# A nanobody against a VapC ribonuclease

The site on this VapC ribonuclease from Geodermatophilaceae is largely helical and mixes leucine, isoleucine and valine with arginine and glutamate. A binder has to cover the nonpolar side chains without stripping water from charged groups for which it offers no partner. Every structure and outcome below was predicted by computer, and nothing was measured.

Target sequence: MRAYVDTSALAKLLKREPASAALRAWLATHEPELLSSALLATELHRVGLAYGLPRAEVGIVLAEVDLVRLTEAVLSQAERVPAAPGRTLGALDAIHLVSAQRVDLTTMLTYDDQLAAAAEHHGFTVVSPG

Starting nanobody (VHH): QVQLQESGGGLVQAGGSLRLSCAVSGITFSIANMYWYRQAPGKQRELVAIIARDLDIYYADSAKGRFTISRDNTKNTVYLQMDNLKPEDTAVYYCNANIKFMYYWGQGTQVTVSS

Predicted structure:
């Protein structure tokens, strides 16, 4: 299966903690092809900096994800993509949602409540193992 | 089942050398990213070195210029050559293997550096 993954999910894999066990089990069981935006590389490296992790550890996790280009068309569409009713959708989450739509993915792997709600509203199946 | 077995630890005088080995079974070793970590008493486990499956290498600042990580895919073994050892290098050294999002740990080998 193919799934779009955001930073909230991959950040759990940077910490080798039991709290990430459900996510790792799900990944081992389903063996998904993971896709994300080129934005993810920036976001995850910044998470690594905040955790005090070497760039090489972040790079190993990123190597498992196919990063799609962040184009002006994606950015323009992200300006307009609606949030779920009664919810907000930040700019970075909007970019992730639009990036997933443009590669025809229907599964979103995320732990971010705003992105999850918007993804469901736009017809995605949201996966948040845990 | 995946097994990692460290060896080569022991007691050594400051300025001396040790070579750690980690033999790996139960996985396709050539596609594994290999790590050395260490943990001194009362401290958090810290990364020492990485040798990725594509042979890219990383060293922590504490290891640069003194330690050398290498691997032999024909023997399913990763090595850590430790030169010019200092008392602050005293720790349990752990081998770790990563394939995709799975991580496998060895039992550790004690390195003690006396002054």
């Amino acid at each position: 299966m193919r799934a779009y993954v955001d930073t909230s999910a991959l950040a759990k894999l940077l910490k080798r903690e039991p709290a990430s066990a459900a996510l790792r089990a799900w990944l081992a069981t389903h063996e998904p092809e993971l896709l994300s935006s080129a934005l993810l590389a920036t976001e995850l490296h910044r998470v690594g900096l905040a955790y005090g992790l070497p760039r090489a550890e972040v790079g190993i996790v990123l190597a498992e994800v196919d990063l799609v280009r962040l184009t002006e068309a994606v950015l323009s569409q992200a300006e307009r993509v609606p949030a779920a009713p009664g919810r907000t959708l930040g700019a970075l989450d909007a970019i992730h949602l639009v990036s997933a739509q443009r590669v025809d993915l229907t599964t979103m792997l995320t732990y971010d409540d705003q992105l999850a709600a918007a993804a469901e509203h736009h017809g995605f199946t949201v996966v948040s193992p845990g | 089942q995946v097994q990692l077995q460290e060896s080569g630890g022991g007691l050594v005088q400051a300025g001396g050398s040790l070579r750690l080995s980690c033999a790996v079974s139960g996985i396709t070793f050539s596609i594994a990213n290999m790590y050395w970590y260490r943990q001194a008493p009362g401290k958090q486990r810290e990364l020492v070195a990485i040798i990725a499956r594509d042979l890219d290498i990383y060293y922590a600042d504490s290891a640069k210029g003194r330690f050398t990580i290498s691997r032999d895919n024909t023997k399913n073994t990763v090595y850590l050559q430790m030169d010019n050892l200092k008392p602050e290098d005293t720790a349990v050294y752990y081998c770790n293997a990563n394939i995709k999002f799975m991580y496998y740990w060895g039992q550790g080998t004690q390195v003690t550096v006396s002054s």

Numbering runs sequentially along each chain and follows no antibody scheme. Each mutant was compared with the template, meaning the best design up to that point.

## CDR3 and the face opposite target Ile60

The first mutant changed binder Phe101 to Ser. This CDR3 ring lay against target Leu13, Leu27, Leu34 and Glu64, while the residue's backbone hydrogen-bonded to target Arg24. The replacement was predicted to be severely damaging, and no reliable pose emerged. A small hydroxyl side chain probably leaves the leucines uncovered.

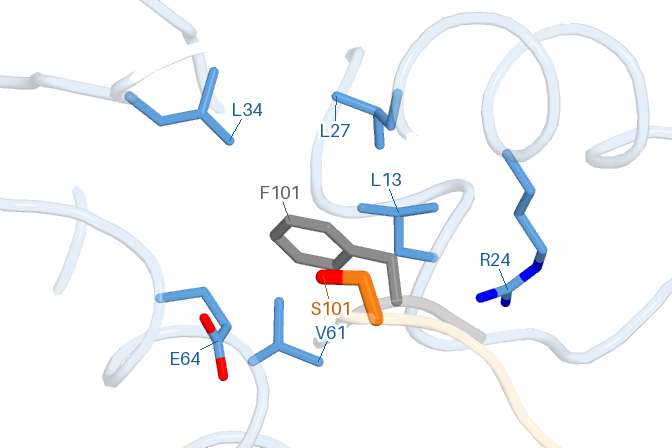
Phe101 to Ser, overlaid on the earlier pose, with the old side chain in gray, the new one in orange and target residues, including Leu13, Leu27 and Leu34, in blue. These views use one predicted model apiece and draw its polar contacts as dashes; the text counts only contacts that most of the models share.

The next mutant combined Asn33 to Gly and Tyr35 to Asn in CDR1 with Ile50 to Phe in CDR2. These had touched target Ile60, Arg16 and Glu57, respectively, Tyr35 also through a hydrogen bond. It underperformed badly in silico. Its placement was uncertain, and the loss could not be assigned to any one replacement.

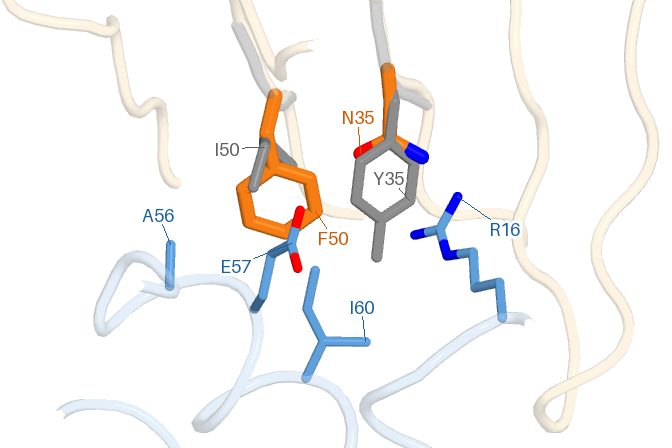
Ile50 to Phe and Tyr35 to Asn, overlaid on the earlier pose near target Arg16, Glu57 and Ile60.

Binder Met102, which only grazed target Arg24 and Ala28 from CDR3, was changed to Gln. The modelled interaction got stronger, and this mutant became the template. Gln102 formed a hydrogen bond to the backbone of target Arg24. Glutamine has about the reach of methionine, so its amide probably turned a loose contact into a specific one.

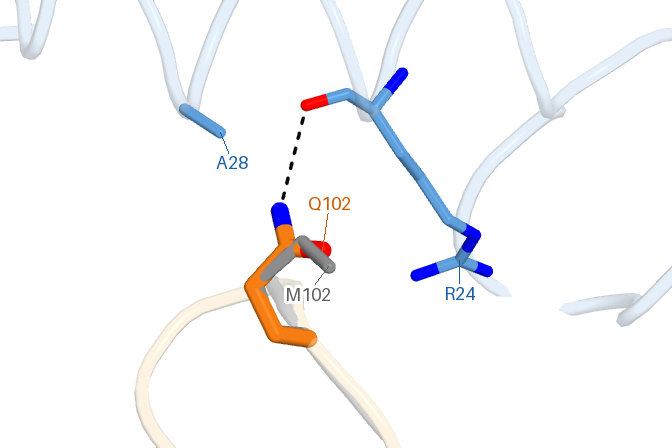
Met102 to Gln beside target Arg24 and Ala28.

Asn33 to Gly was then tried alone, removing a binder side chain that had rested on target Ile60. This was predicted to be advantageous and was carried forward with Gln102. Gly33 hardly reached Ile60, but binder Tyr35 now met that residue, and binder Ile50 gained target Pro54 and Ala56. Binder Tyr37 and Tyr103 lost target Arg16, including the hydrogen bond from Tyr37.

Removing the side chain apparently let the nanobody settle differently, trading polar contacts for nonpolar ones. The result also suggested that the earlier triple mutant had suffered from its other replacements or from the combination.

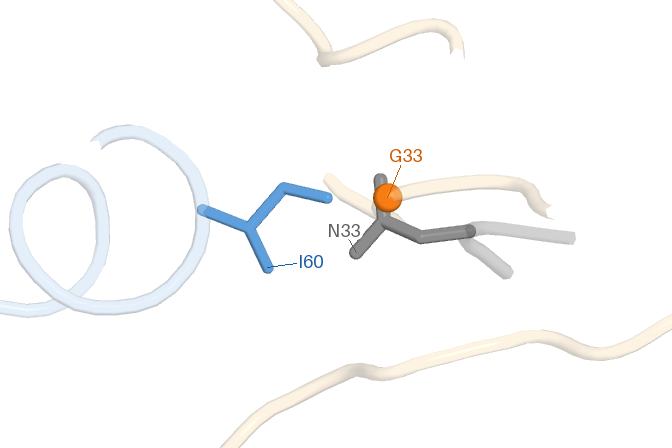
Asn33 to Gly next to target Ile60.

Tyr35 to Ile, Asp56 to Phe and Lys100 to His were made together. Binder Tyr35 had covered target Ile60, Asp56 in CDR2 had met target Ala56, and the backbone of Lys100 in CDR3 had hydrogen-bonded to target Glu64. The combination was expected to reduce affinity sharply. It gave no dependable pose, and with all three loops altered the cause remained open.

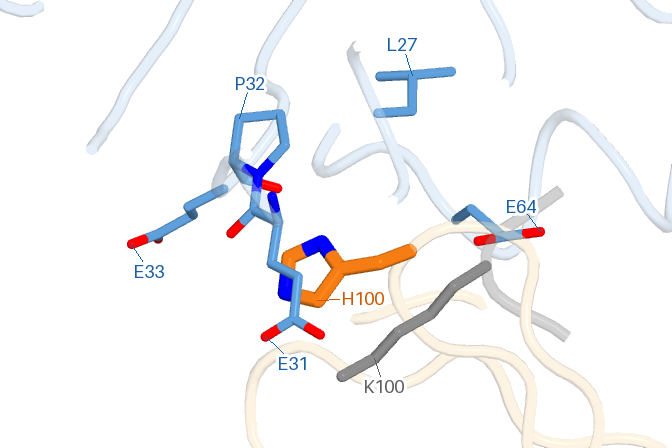
Lys100 to His near target Glu31, Glu33 and Glu64.

## The contacts at binder positions 50 and 101

Binder Ile50, which spanned target Pro54, Ala56 and Glu57, was changed to His. The modelled interaction became much weaker, and the nanobody could not be placed with confidence. A flat, polar ring may fit this mostly nonpolar patch less well than a branched aliphatic side chain. The earlier mutant carrying Phe50 was consistent with a shape constraint, though it did not isolate one.

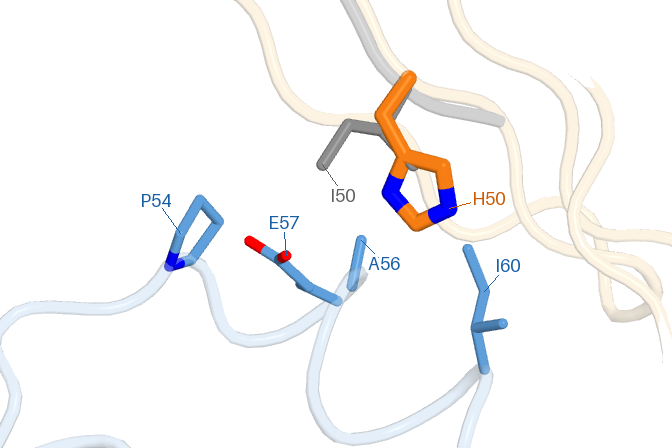
Ile50 to His, overlaid on the earlier pose beside target Pro54, Ala56 and Glu57.

Phe101 to His altered the binder ring that by now touched target Val61 as well as Leu13, Leu27, Leu34 and Glu64. A large loss of affinity was predicted. His101 kept the backbone hydrogen bond to target Arg24 and most of the contacts, but no longer reached Leu34. Together with the serine result, this suggested that the pocket needs nonpolar bulk, which a smaller ring with polar nitrogens supplies poorly.

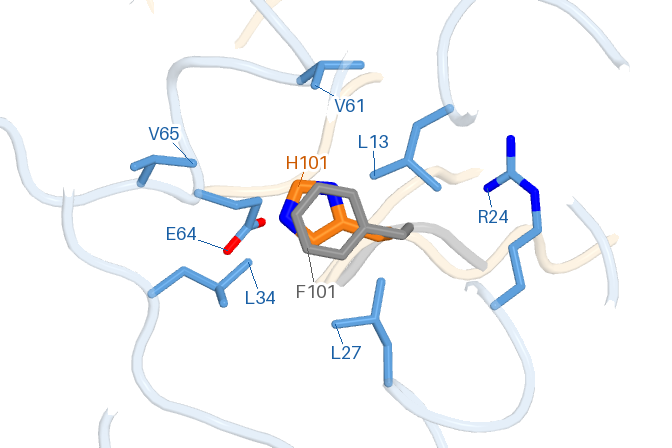
Phe101 to His among target Leu13, Leu27, Leu34 and Val61.

## Around target Ile60 and Pro54

Binder Gly33, only marginally in contact with target Ile60, was changed to Arg. This mutant fell far behind the template in silico and had no trustworthy pose. Since even asparagine had done worse than glycine here, a long, charged side chain probably obstructed the approach to the helix.

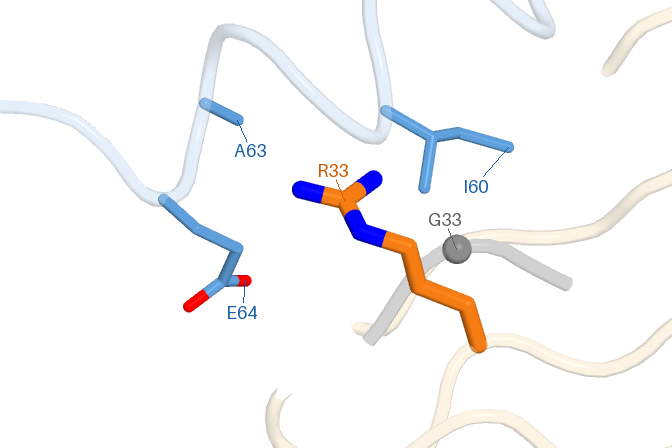
Gly33 to Arg near target Ile60, Ala63 and Glu64.

Tyr35 to Gln replaced the binder ring lying on target Ile60. The change was predicted to be highly damaging. Gln35 still touched Ile60, while binder Ile50 gained Ile60 and lost target Pro54. An amide against a nonpolar side chain may be costly, but these modest shifts did not explain so large a loss.

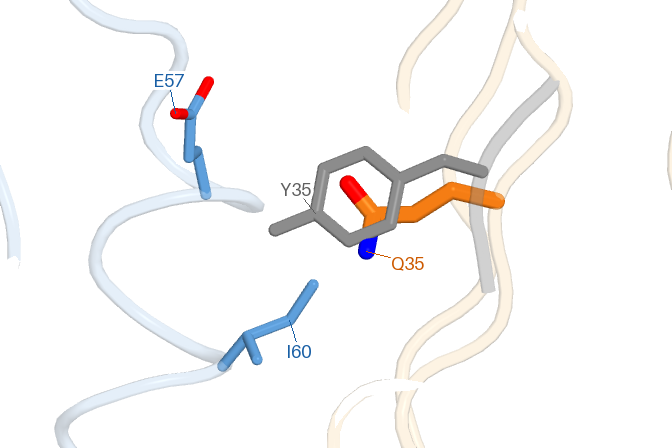
Tyr35 to Gln beside target Glu57 and Ile60.

In CDR2, binder Tyr58 leaned on target Pro54 and was changed to Phe. The replacement was predicted to be tolerated, with no clear gain, so the template kept tyrosine. Phe58 held the same contact, which suggested that the ring does the work and the hydroxyl adds little.

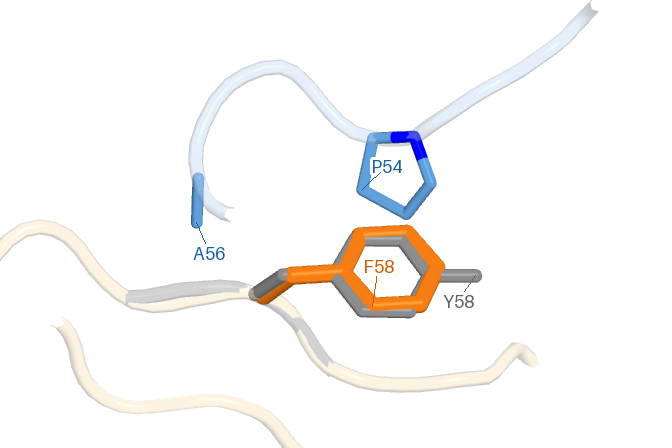
Tyr58 to Phe near target Pro54 and Ala56.

Another mutant changed binder Tyr35 to Ser, again removing the ring from target Ile60. The modelled interaction stayed about as strong, and the template was unchanged. Ser35 made no consistent contact with the target, so the ring appeared dispensable. Glutamine may have been harmful because it carried a polar group up to Ile60, whereas serine stopped short.

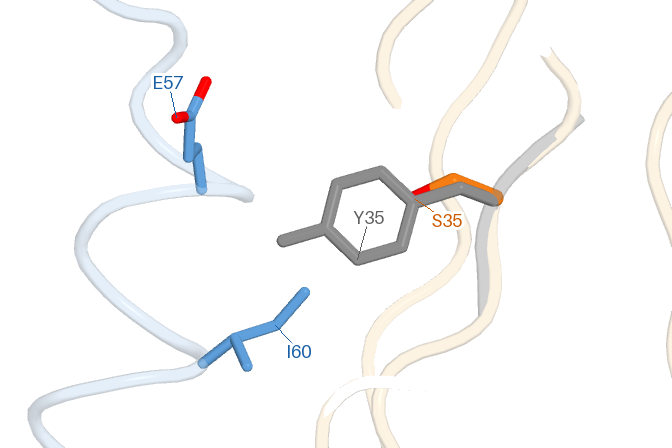
Tyr35 to Ser near target Glu57 and Ile60.

Binder Ala52 in CDR2, which brushed target Ala56 and Ile60, was changed to Ser. Affinity was expected to remain much the same, and the replacement was not kept. Ser52 lightly touched Ile60 alone, while binder Tyr35 gained target Glu57 and Phe101 gained target Leu10. This peripheral position seemed to have room for a hydroxyl without profiting from it.

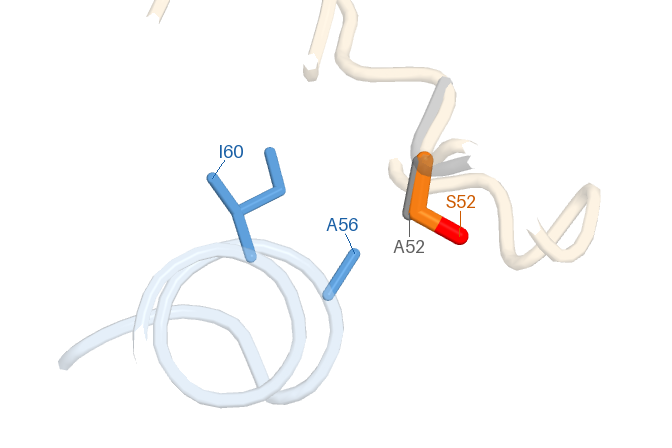
Ala52 to Ser near target Ala56 and Ile60.

## The loops facing target Ile60 and Glu64

Gly33 to Glu, Ile99 to Leu and Lys100 to Asp came as a set. Binder Gly33 had skimmed target Ile60, Ile99 in CDR3 had skimmed target Glu64, and Lys100 had bonded to Glu64 through its backbone. The modelled interaction weakened greatly, leaving no credible pose. New carboxylates near target Glu57 and Glu64 could have been repelled, and position 33 could have been crowded, but neither effect was isolated.

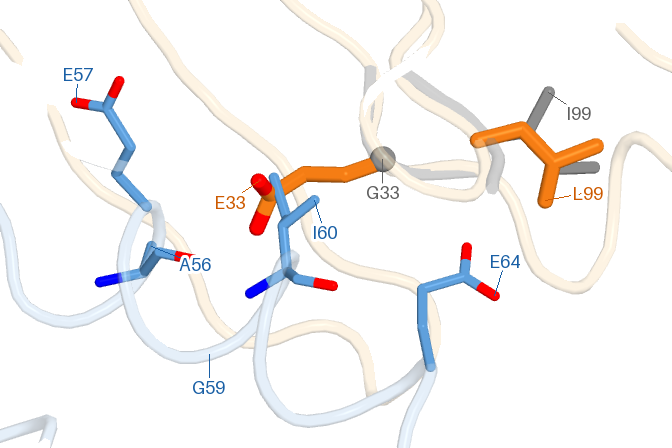
Gly33 to Glu and Ile99 to Leu, overlaid on the earlier pose near target Glu57, Ile60 and Glu64.

A further mutant joined Gly33 to His, Ile50 to Val and Phe101 to Leu. These binder residues had, respectively, grazed target Ile60, covered the patch at target Pro54 and filled the target's leucine pocket. It underperformed by a wide margin in silico, and its pose was unresolved. Added bulk at 33 or reduced bulk at 50 and 101 could each have contributed, so valine and leucine could not be judged individually.

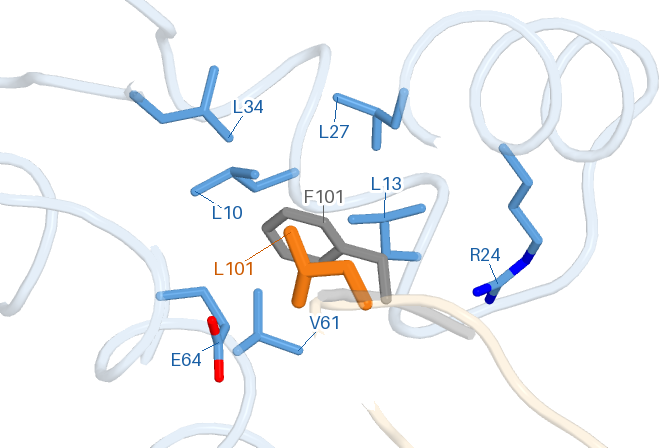
Phe101 to Leu among target Leu13, Leu27, Leu34 and Val61.

Ile31 to Leu in CDR1, Leu55 to Gly in CDR2 and Ile99 to Ala in CDR3 were also combined. Both binder isoleucines had only fringe contact with target Glu64, and Leu55 had no persistent target contact. This set was expected to enhance affinity, and it became the template. Leu31 and Ala99 remained marginal and Gly55 stayed clear, but binder Tyr35 gained target Glu57 and Tyr103 gained target Arg24. The benefit was probably indirect, perhaps through loop shape, and no single replacement could be credited.

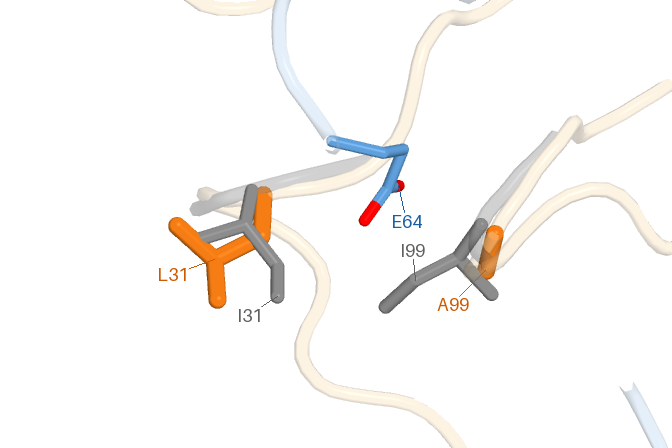
Ile31 to Leu and Ile99 to Ala near target Glu64.

## The resulting interface

That last template was the best design overall, carrying Leu31, Gly33, Gly55, Ala99 and Gln102. It far outperformed the starting nanobody in silico, and its interface was predicted with confidence.

Final nanobody: QVQLQESGGGLVQAGGSLRLSCAVSGITFSLAGMYWYRQAPGKQRELVAIIARDGDIYYADSAKGRFTISRDNTKNTVYLQMDNLKPEDTAVYYCNANAKFQYYWGQGTQVTVSS

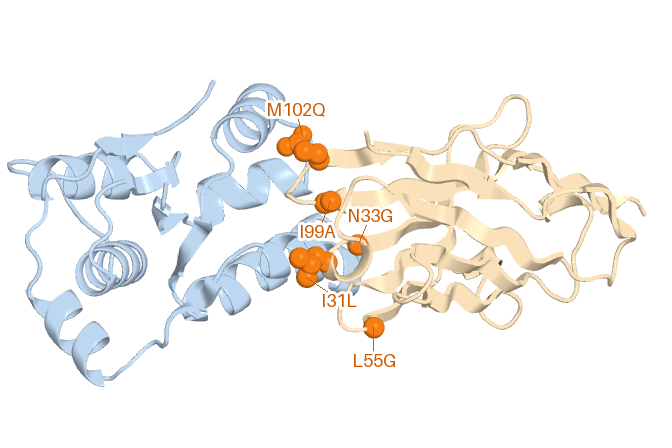
The final complex, with the target in pale blue, the binder in pale orange and the side chains that differ from the start as orange spheres.

## What the predictions favor

The predictions favor a large nonpolar ring at binder position 101, set among target Leu13, Leu27, Leu34 and Val61. Hydrogen bonds flank it, from the backbone of binder Lys100 to target Glu64, from the backbone of Phe101 to target Arg24, and from Gln102 to the Arg24 backbone.

Along the helix bearing target Ile60, they favor glycine at binder position 33, isoleucine at 50 over target Pro54, Ala56 and Glu57, and either tyrosine or phenylalanine at 58 against Pro54. Binder position 35 accepted tyrosine or serine, and 52 accepted alanine or serine. Binder Arg53 hydrogen-bonded to the backbone of target Ala63 in the final model but was never varied, and contact with target Arg16 appeared unnecessary.

The modelled results argue against polar side chains at binder position 101, histidine at 50, glutamine at 35 and bulk at 33. Added negative charge near the target's glutamates also deserves caution, although that evidence came only from a combined mutant.